# Designing a minibinder for a CHRD domain

The target is a bacterial CHRD domain-containing protein.

Target sequence: MVSAHEVRNFVAVLSGGEEVPAVDTHARGLAEFQLNQDGDELAFRLIVANIEDVVASHIHCGPEGVNGPVVAFLYPGPVVSPNGSLAQGTLTASDVIPRPDSPACPGGISTFDDLIAKMRSGGAYANVHTVINPGGEIRGQVR

Starting binder sequence: MAKRKKKLTKRDIQNIVKDFMEFLMQIMKNNEDDDDDDDNGITKEELKIYVKAFLEFLKEILKDQ

A model of the two together, with the target as the first chain:
């Protein structure tokens, strides 16, 4: 058995170029995540810059280059235009939005552990939606 | 009627750095009450993940100025 350090720390660097299709924008974001040692709480902070009229932000299921379903909220509203912190909090099992198996979400997500597994495998991304770009203005794969 | 653009000020950058530093300090503070700091604390390697991503983000926002 090969023992490997369990990844508990994740980041996503969000840009318009990562959207599908790409969005021409100067907006940028940084999402930071830390799973606690017990594996049941995921702390996060989302910082944005050069962005207008943010309506929501989420974690989505989906490999790089593939649009997929929302699996957790990071910011539910109201509409804001910040330079700096957009949201921070802690996700638990009750925050997971279950999704069935699909090409964008292979194996689906039913549990908090399923969400973490997607984040570890490159199967999840962070996204920020705006009034002008309701499908997303900036996106970054969780890594 | 140009698309509204929000330009970064020096104060905005200072606040972005402050927000990032507050996140790091909160993580480290949450682990101070445990005698077993290595079990509950952030390692240097874990800290580097956040710092590297932040510097990448900062480079990107400054490049657009």

Every structure here, and every verdict on whether a change strengthens, weakens or preserves binding, is computed rather than measured.

## The helices and their adjoining loops

Problem 1. Binder D12, in helix 1, hydrogen-bonds to target N83; loop residue I42 has no lasting contact; and A53, in helix 2, rests on target V11. What is the expected outcome of D12Y+I42V+A53Q relative to the starting sequence?

Solution. Binding is likely impaired, so the start remains the parent sequence, the best design so far, on which the next trial builds. Y12 hydrogen-bonds to the backbone of target V48 and A49, and Q53 reaches target V13 and R143. However, the binder shifts, and its F20 and Y50 lose their packing against target E32, which may outweigh the gains.

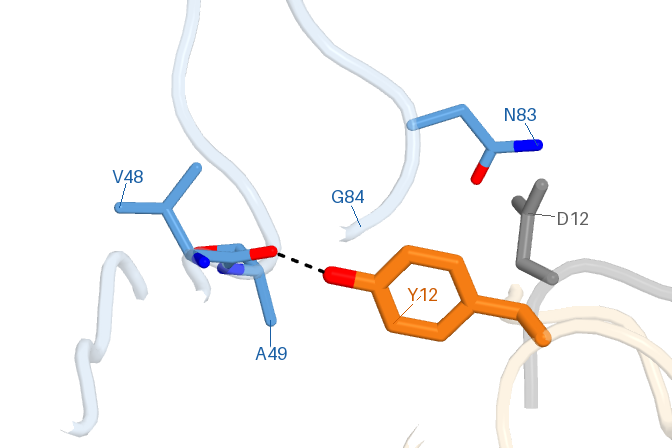
D12Y beside target V48, A49, N83 and G84, with the old side chain gray, the new one orange and target residues blue. Each close-up shows one of several predicted models, with close polar atoms joined by dashes; the text follows the consensus of the predictions, so the two can differ.

Problem 2. Binder D39, in the loop between the helices, makes a backbone hydrogen bond to target Q37. Is weaker binding expected from D39W?

Solution. No, comparable binding is expected, and the parent sequence stays. W39 has no stable partner, but binder G41 gains a backbone hydrogen bond to target N9, perhaps compensating.

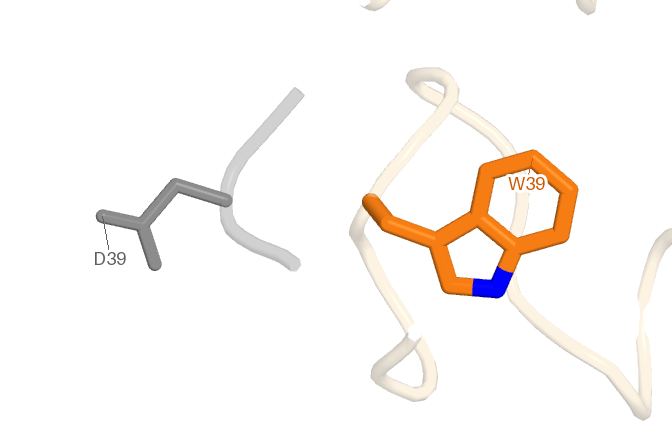
D39W, with the old binder overlaid on the new pose and no target residue near enough to draw.

Problem 3. Binder R4 grazes target E52, D12 bonds to target N83, and E60 forms a salt bridge with target R28. After R4L+D12G+E60F, does predicted binding go down?

Solution. Yes, predicted binding falls sharply, and the changes are dropped. No reliable complex emerges to explain why, though losing the polar pairings and putting flexible glycine in a helix are plausible costs.

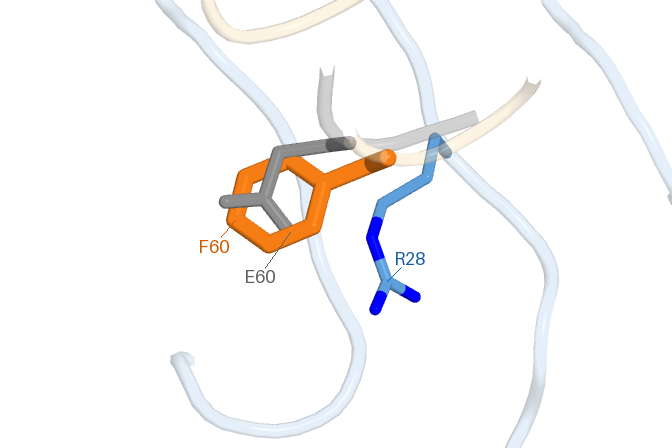
E60F beside target R28.

Problem 4. Binder D12 bonds to target N83; F57 lies across target R28, G29, L30 and I47; and D64 pairs with target R28. Give the expected outcome of D12S+F57L+D64R.

Solution. Binding is likely much impaired, and the parent sequence stands. The binder cannot be placed with confidence. Repulsion between its R64 and target R28 is one possible cause.

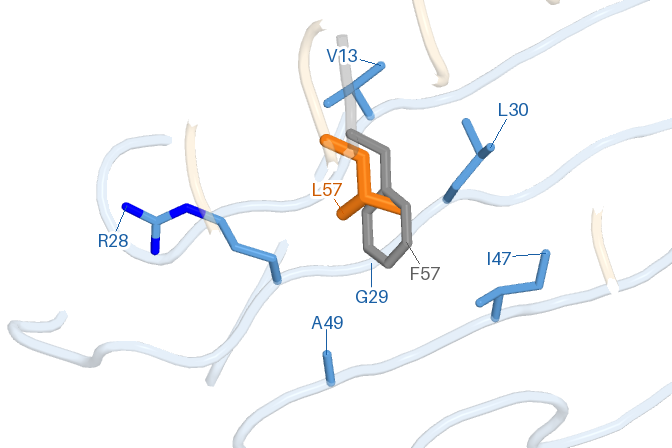
F57L among target R28, G29, L30 and I47.

Problem 5. Binder D19 forms a salt bridge with target R45, K5 brushes target H26 and E52, and N40 brushes target Q37. Is K5R+D19N+N40G expected to bind less well than the parent sequence?

Solution. No, similar binding is predicted, and the changes are not kept. R5 leans on target E52, while N19 hydrogen-bonds to target R45 and meets I47 and S85. The negative charge at binder position 19 therefore seems dispensable.

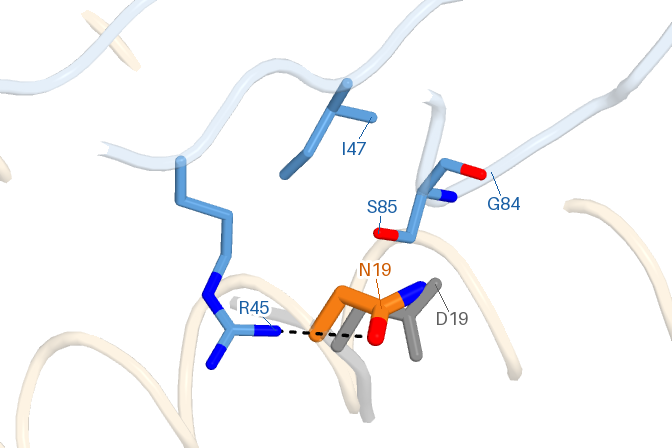
D19N near target R45, I47 and S85.

Problem 6. Binder L8 sits against target A49 and N83, I27 against target Q34, and F57 against target R28, G29, L30 and I47. Does modelled binding drop after L8A+I27R+F57L?

Solution. Yes, it is predicted to drop, so the parent sequence remains. R27 adds a hydrogen bond to target Q34, but A8 no longer reaches target A49, nor L57 target I47. The smaller side chains probably cover less nonpolar surface.

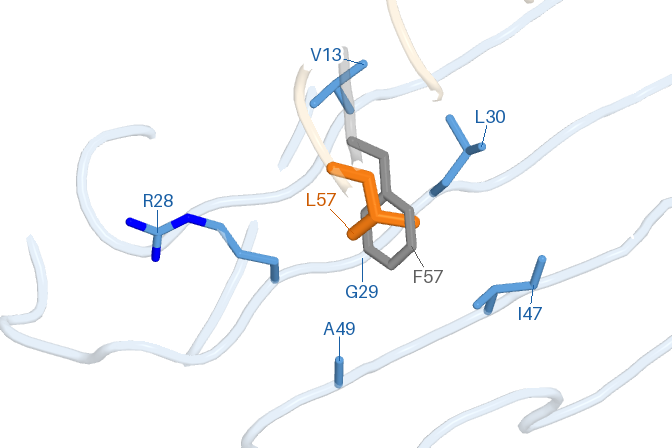
F57L with target R28, G29, L30, I47 and A49.

## The strand surface around target V11 and E32

Problem 7. Binder K5 grazes target H26 and E52, D34 has no regular partner, and I49 only skims target N9 and V11. State the expected outcome of K5L+D34E+I49F.

Solution. Binding is likely improved, and this variant becomes the parent sequence. F49 spreads over target N9, F10, V11 and R143, L5 meets target H26, and E34 meets target Q37. The broad ring plausibly covers strand surface that isoleucine hardly reaches, though its contribution is not isolated.

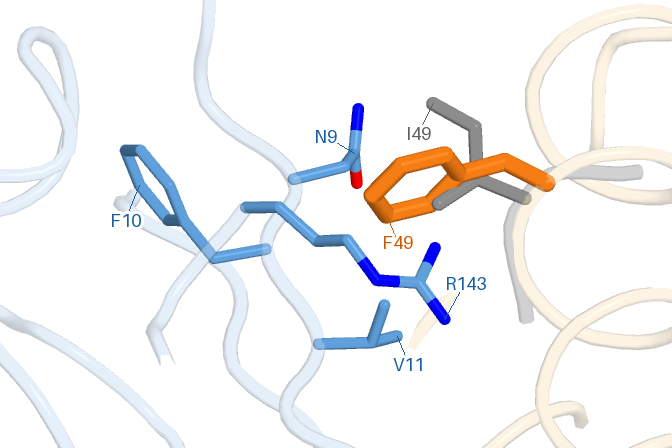
I49F beside target N9, F10, V11 and R143.

Problem 8. Binder R4 now has no lasting contact, F23 lies on target E32, F33, A43, F44 and R45, and F57 covers the patch around target G29. Would weaker binding be expected from R4D+F23Y+F57Y?

Solution. Yes, far weaker binding is predicted, and the changes are discarded. No dependable pose is available, but these closely packed sites may lack room or partners for tyrosine's hydroxyl.

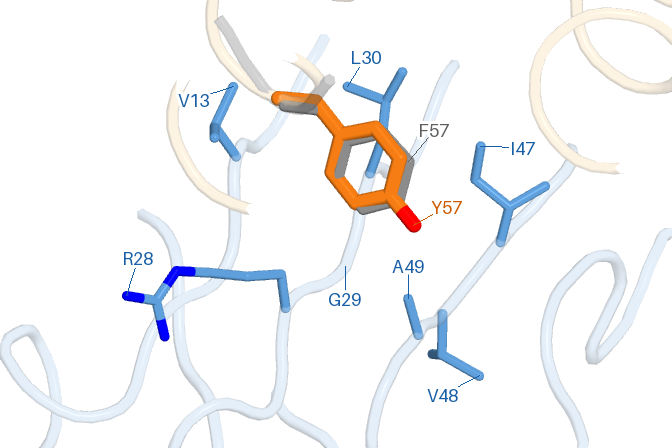
F57Y among target R28, G29, L30, I47 and V48.

Problem 9. Binder D12 bonds to target N83, and F20 rests on target E32. Binder Y50 contacts target V11 and E32 and hydrogen-bonds to N9 and the F33 backbone. After D12S+F20L+Y50F, is binding predicted to go down?

Solution. Yes, computed binding goes down steeply, leaving the parent sequence in place. The modelled complex is too uncertain for its contacts to implicate any one change.

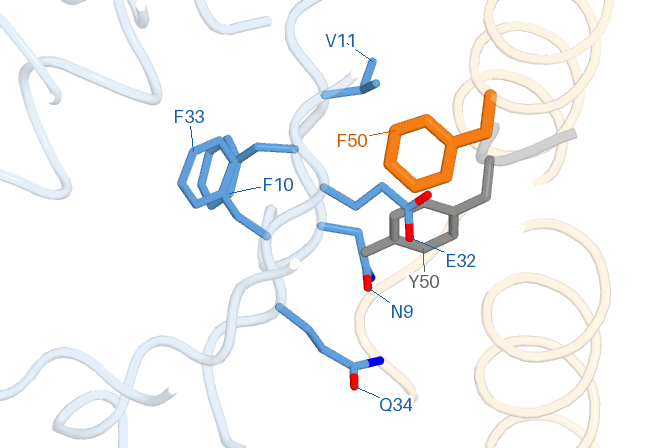
Y50F near target N9, V11, E32 and F33.

Problem 10. Binder K6 skims target N50, E52 and N83; D19 engages target R45, I47 and S85; and A53 sits on target V11. What outcome is expected for K6M+D19L+A53V?

Solution. Binding is likely much impaired, so nothing carries forward. L19 keeps aspartate's neighbors without its polar bonds, and V53 adds target V13. The binder shifts, losing the bond from its D12 to target N83. Trial 1 also enlarges A53 and shifts the pose, suggesting that bulk here may displace the helix.

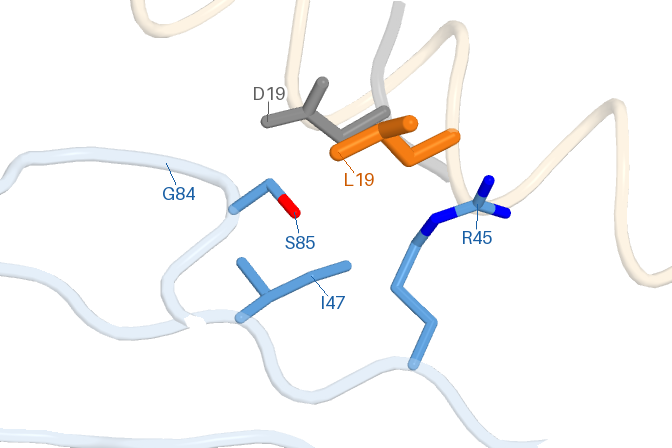
D19L beside target R45, I47 and S85.

Problem 11. Binder Y50 lays its ring on target N9, V11 and E32, with hydrogen bonds to N9 and the F33 backbone. Is Y50I expected to bind less well than the parent sequence?

Solution. Yes, weaker binding is predicted, and Y50 stays. I50 retains only target V11, and the binder moves, breaking hydrogen bonds made by its D12 and D19. A shorter, branched side chain apparently cannot span the surface that the ring covers.

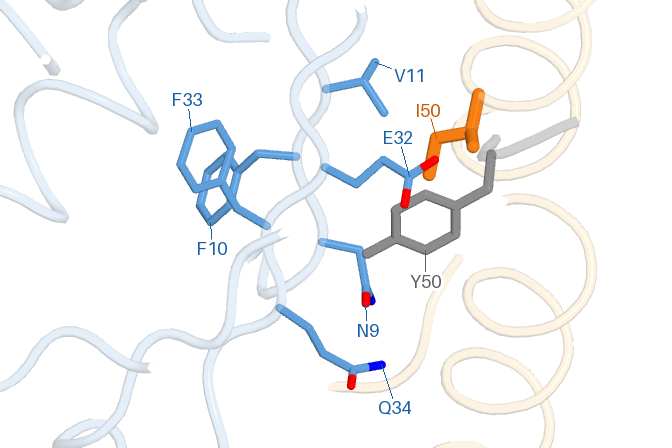
Y50I with target N9, V11, E32 and F33.

Problem 12. Binder I27 rests against target Q34. Does computed binding fall after I27S?

Solution. Yes, it is predicted to fall, and the change is dropped. S27 hydrogen-bonds to target Q34 but gives up the packing, while binder D12 and D19 lose bonds to target N83 and S85. As with arginine in trial 6, a polar partner for target Q34 seems no substitute for isoleucine's nonpolar fit.

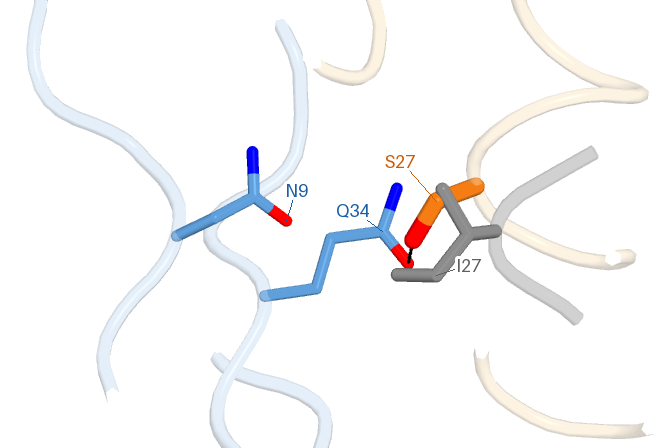
I27S near target N9 and Q34.

## Helix 2 and its neighbors, from target R28 to E32

Problem 13. Binder R4 has no stable partner, F49 covers target N9, F10, V11 and R143, and E60 pairs with target R28. Give the expected outcome of R4K+F49Y+E60F.

Solution. Binding is likely much impaired, and the parent sequence holds. Y49 loses target N9 and F10, and F60 touches target R28 without a salt bridge. Either ring may fit poorly, whereas K4 merely grazes target E52.

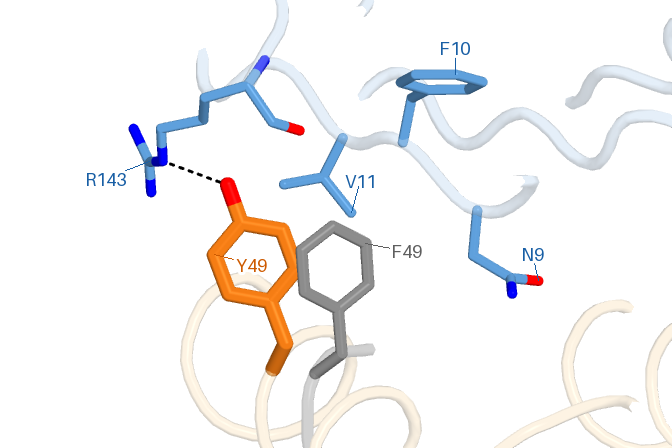
F49Y beside target N9, F10, V11 and R143.

Problem 14. Binder E60 lies against target R28 and forms a salt bridge with it. Is weaker binding expected from E60M?

Solution. No, better binding is predicted, and M60 joins the parent sequence. It contacts target V13 and R28, while binder D64 takes up the salt bridge to R28. Flexible methionine probably suits valine and the nonpolar stem of arginine, enough to offset losses elsewhere, including the salt bridge from binder D19 to target R45.

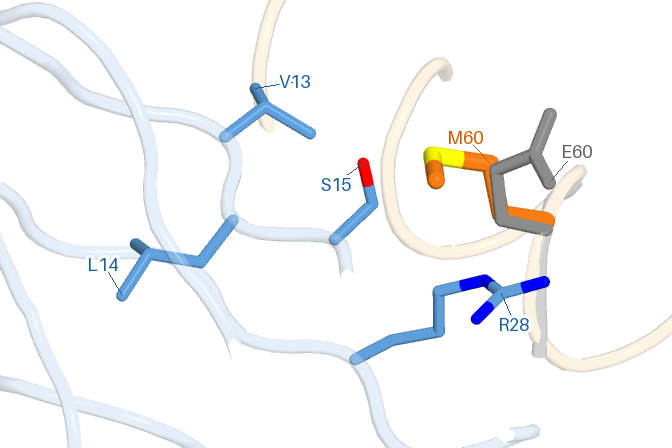
E60M near target V13, S15 and R28.

Problem 15. Binder M1 has no lasting contact, K3 brushes target H26, and F20 leans on target E32. After M1Q+K3S+F20H, does modelled binding go down?

Solution. No, predicted binding stays level, and the parent sequence is unchanged. S3 meets target T25, and H20 hydrogen-bonds to target E32, perhaps an even trade for the lost packing.

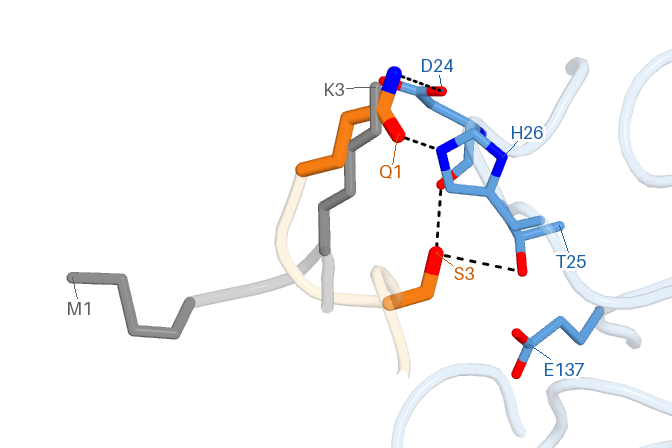
K3S and M1Q with target D24, T25, H26 and E137.

Problem 16. Binder D19 touches target I47 and hydrogen-bonds to R45 and S85; F20 rests on target E32; and Y50 bonds to target N9 and F33. State the expected outcome of D19A+F20H+Y50F.

Solution. Binding is likely improved, and all three changes enter the parent sequence. A19 fits against target I47 and S85, H20 bonds to target E32, and F50 covers target N9, V11, E32 and F33. Position 50 appears to need its ring more than its hydroxyl. Still, F20H appears in trial 15, where the prediction stays level, and Y50F in trial 9, where it falls steeply, so no single change earns the credit.

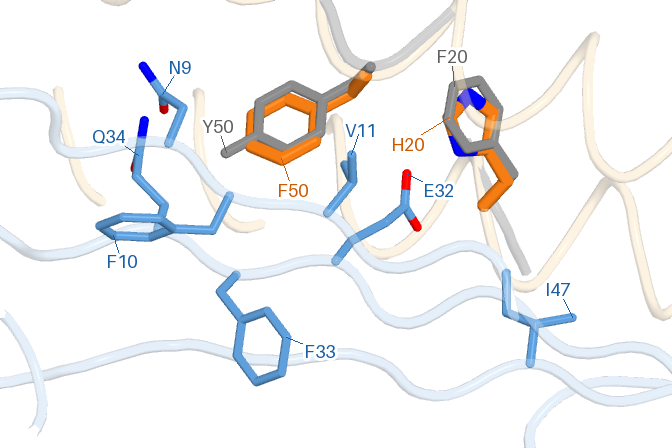
Y50F and F20H among target N9, V11, E32, F33 and I47.

Problem 17. Binder N30 skims target A43, F54 sits on target L30, and M60 now rests only on target R28. Is N30P+F54I+M60F expected to bind less well?

Solution. Yes, much weaker binding is predicted, and the changes are rejected. F60 adds target V13 and S15, but I54 hardly reaches target L30, and binder N31 loses its bonds to target R8 and Q34. Proline may distort helix 1 beside that asparagine.

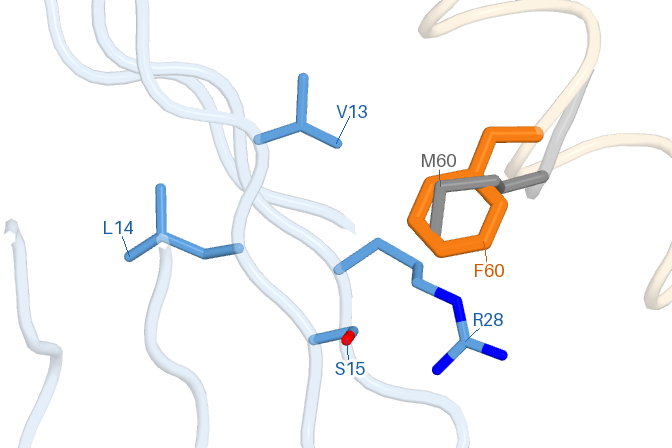
M60F beside target V13, S15 and R28.

Problem 18. Binder L8 contacts target N50 and N83, I16 rests on target I47, and E56 touches target V13 and pairs with R143. Does predicted binding drop after L8F+I16S+E56P?

Solution. Yes, modelled binding drops greatly, and the parent sequence stays. F8 meets target A49 and N83, but S16 only grazes target I47, and P56 loses glutamate's contacts. Reduced packing, a missing salt bridge and proline within a helix could all contribute.

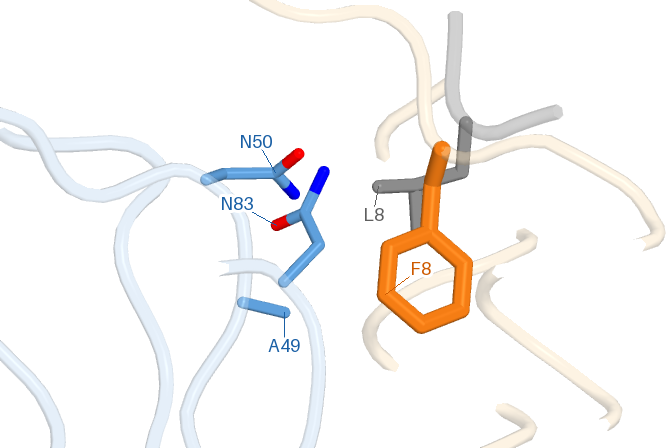
L8F near target A49, N50 and N83.

## The interface as a whole

The best design carries K5L+D19A+F20H+D34E+I49F+Y50F+E60M. It is predicted to bind far better than the start, with a confidently modelled interface.

Final binder sequence: MAKRLKKLTKRDIQNIVKAHMEFLMQIMKNNEDEDDDDDNGITKEELKFFVKAFLEFLKMILKDQ

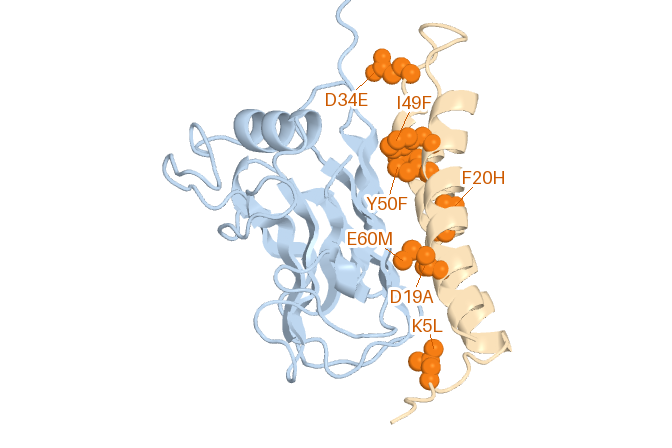
The whole final complex, with the target pale blue, the binder pale orange and side chains that differ from the start as orange spheres.

The predictions favor two helices that lay nonpolar side chains across the target's strands. Phenylalanine suits binder positions 49 and 50 over target N9 and V11, position 23 between target E32 and R45, and positions 54 and 57 around target L30. Isoleucine suits binder positions 16 and 27, alanine 19 and 53, and methionine 60. The evidence is most direct at 27, 50 and 60, where single changes alter predicted binding.

Around this core, the favored design pairs binder D12 with target N83, H20 with target E32, and N31 with target R8 and Q34. Its acidic E22, E46, E56 and D64 meet target R45, R8, R143 and R28, respectively. Negative charge appears unnecessary at binder positions 19 and 60.

The predictions disfavor serine at binder position 27 and isoleucine in place of the ring at 50. On the less certain evidence of combined changes, they also argue against replacing D12 or F57, enlarging A53, adding a ring hydroxyl at 23 or 49, placing phenylalanine at 60, and putting proline in either helix.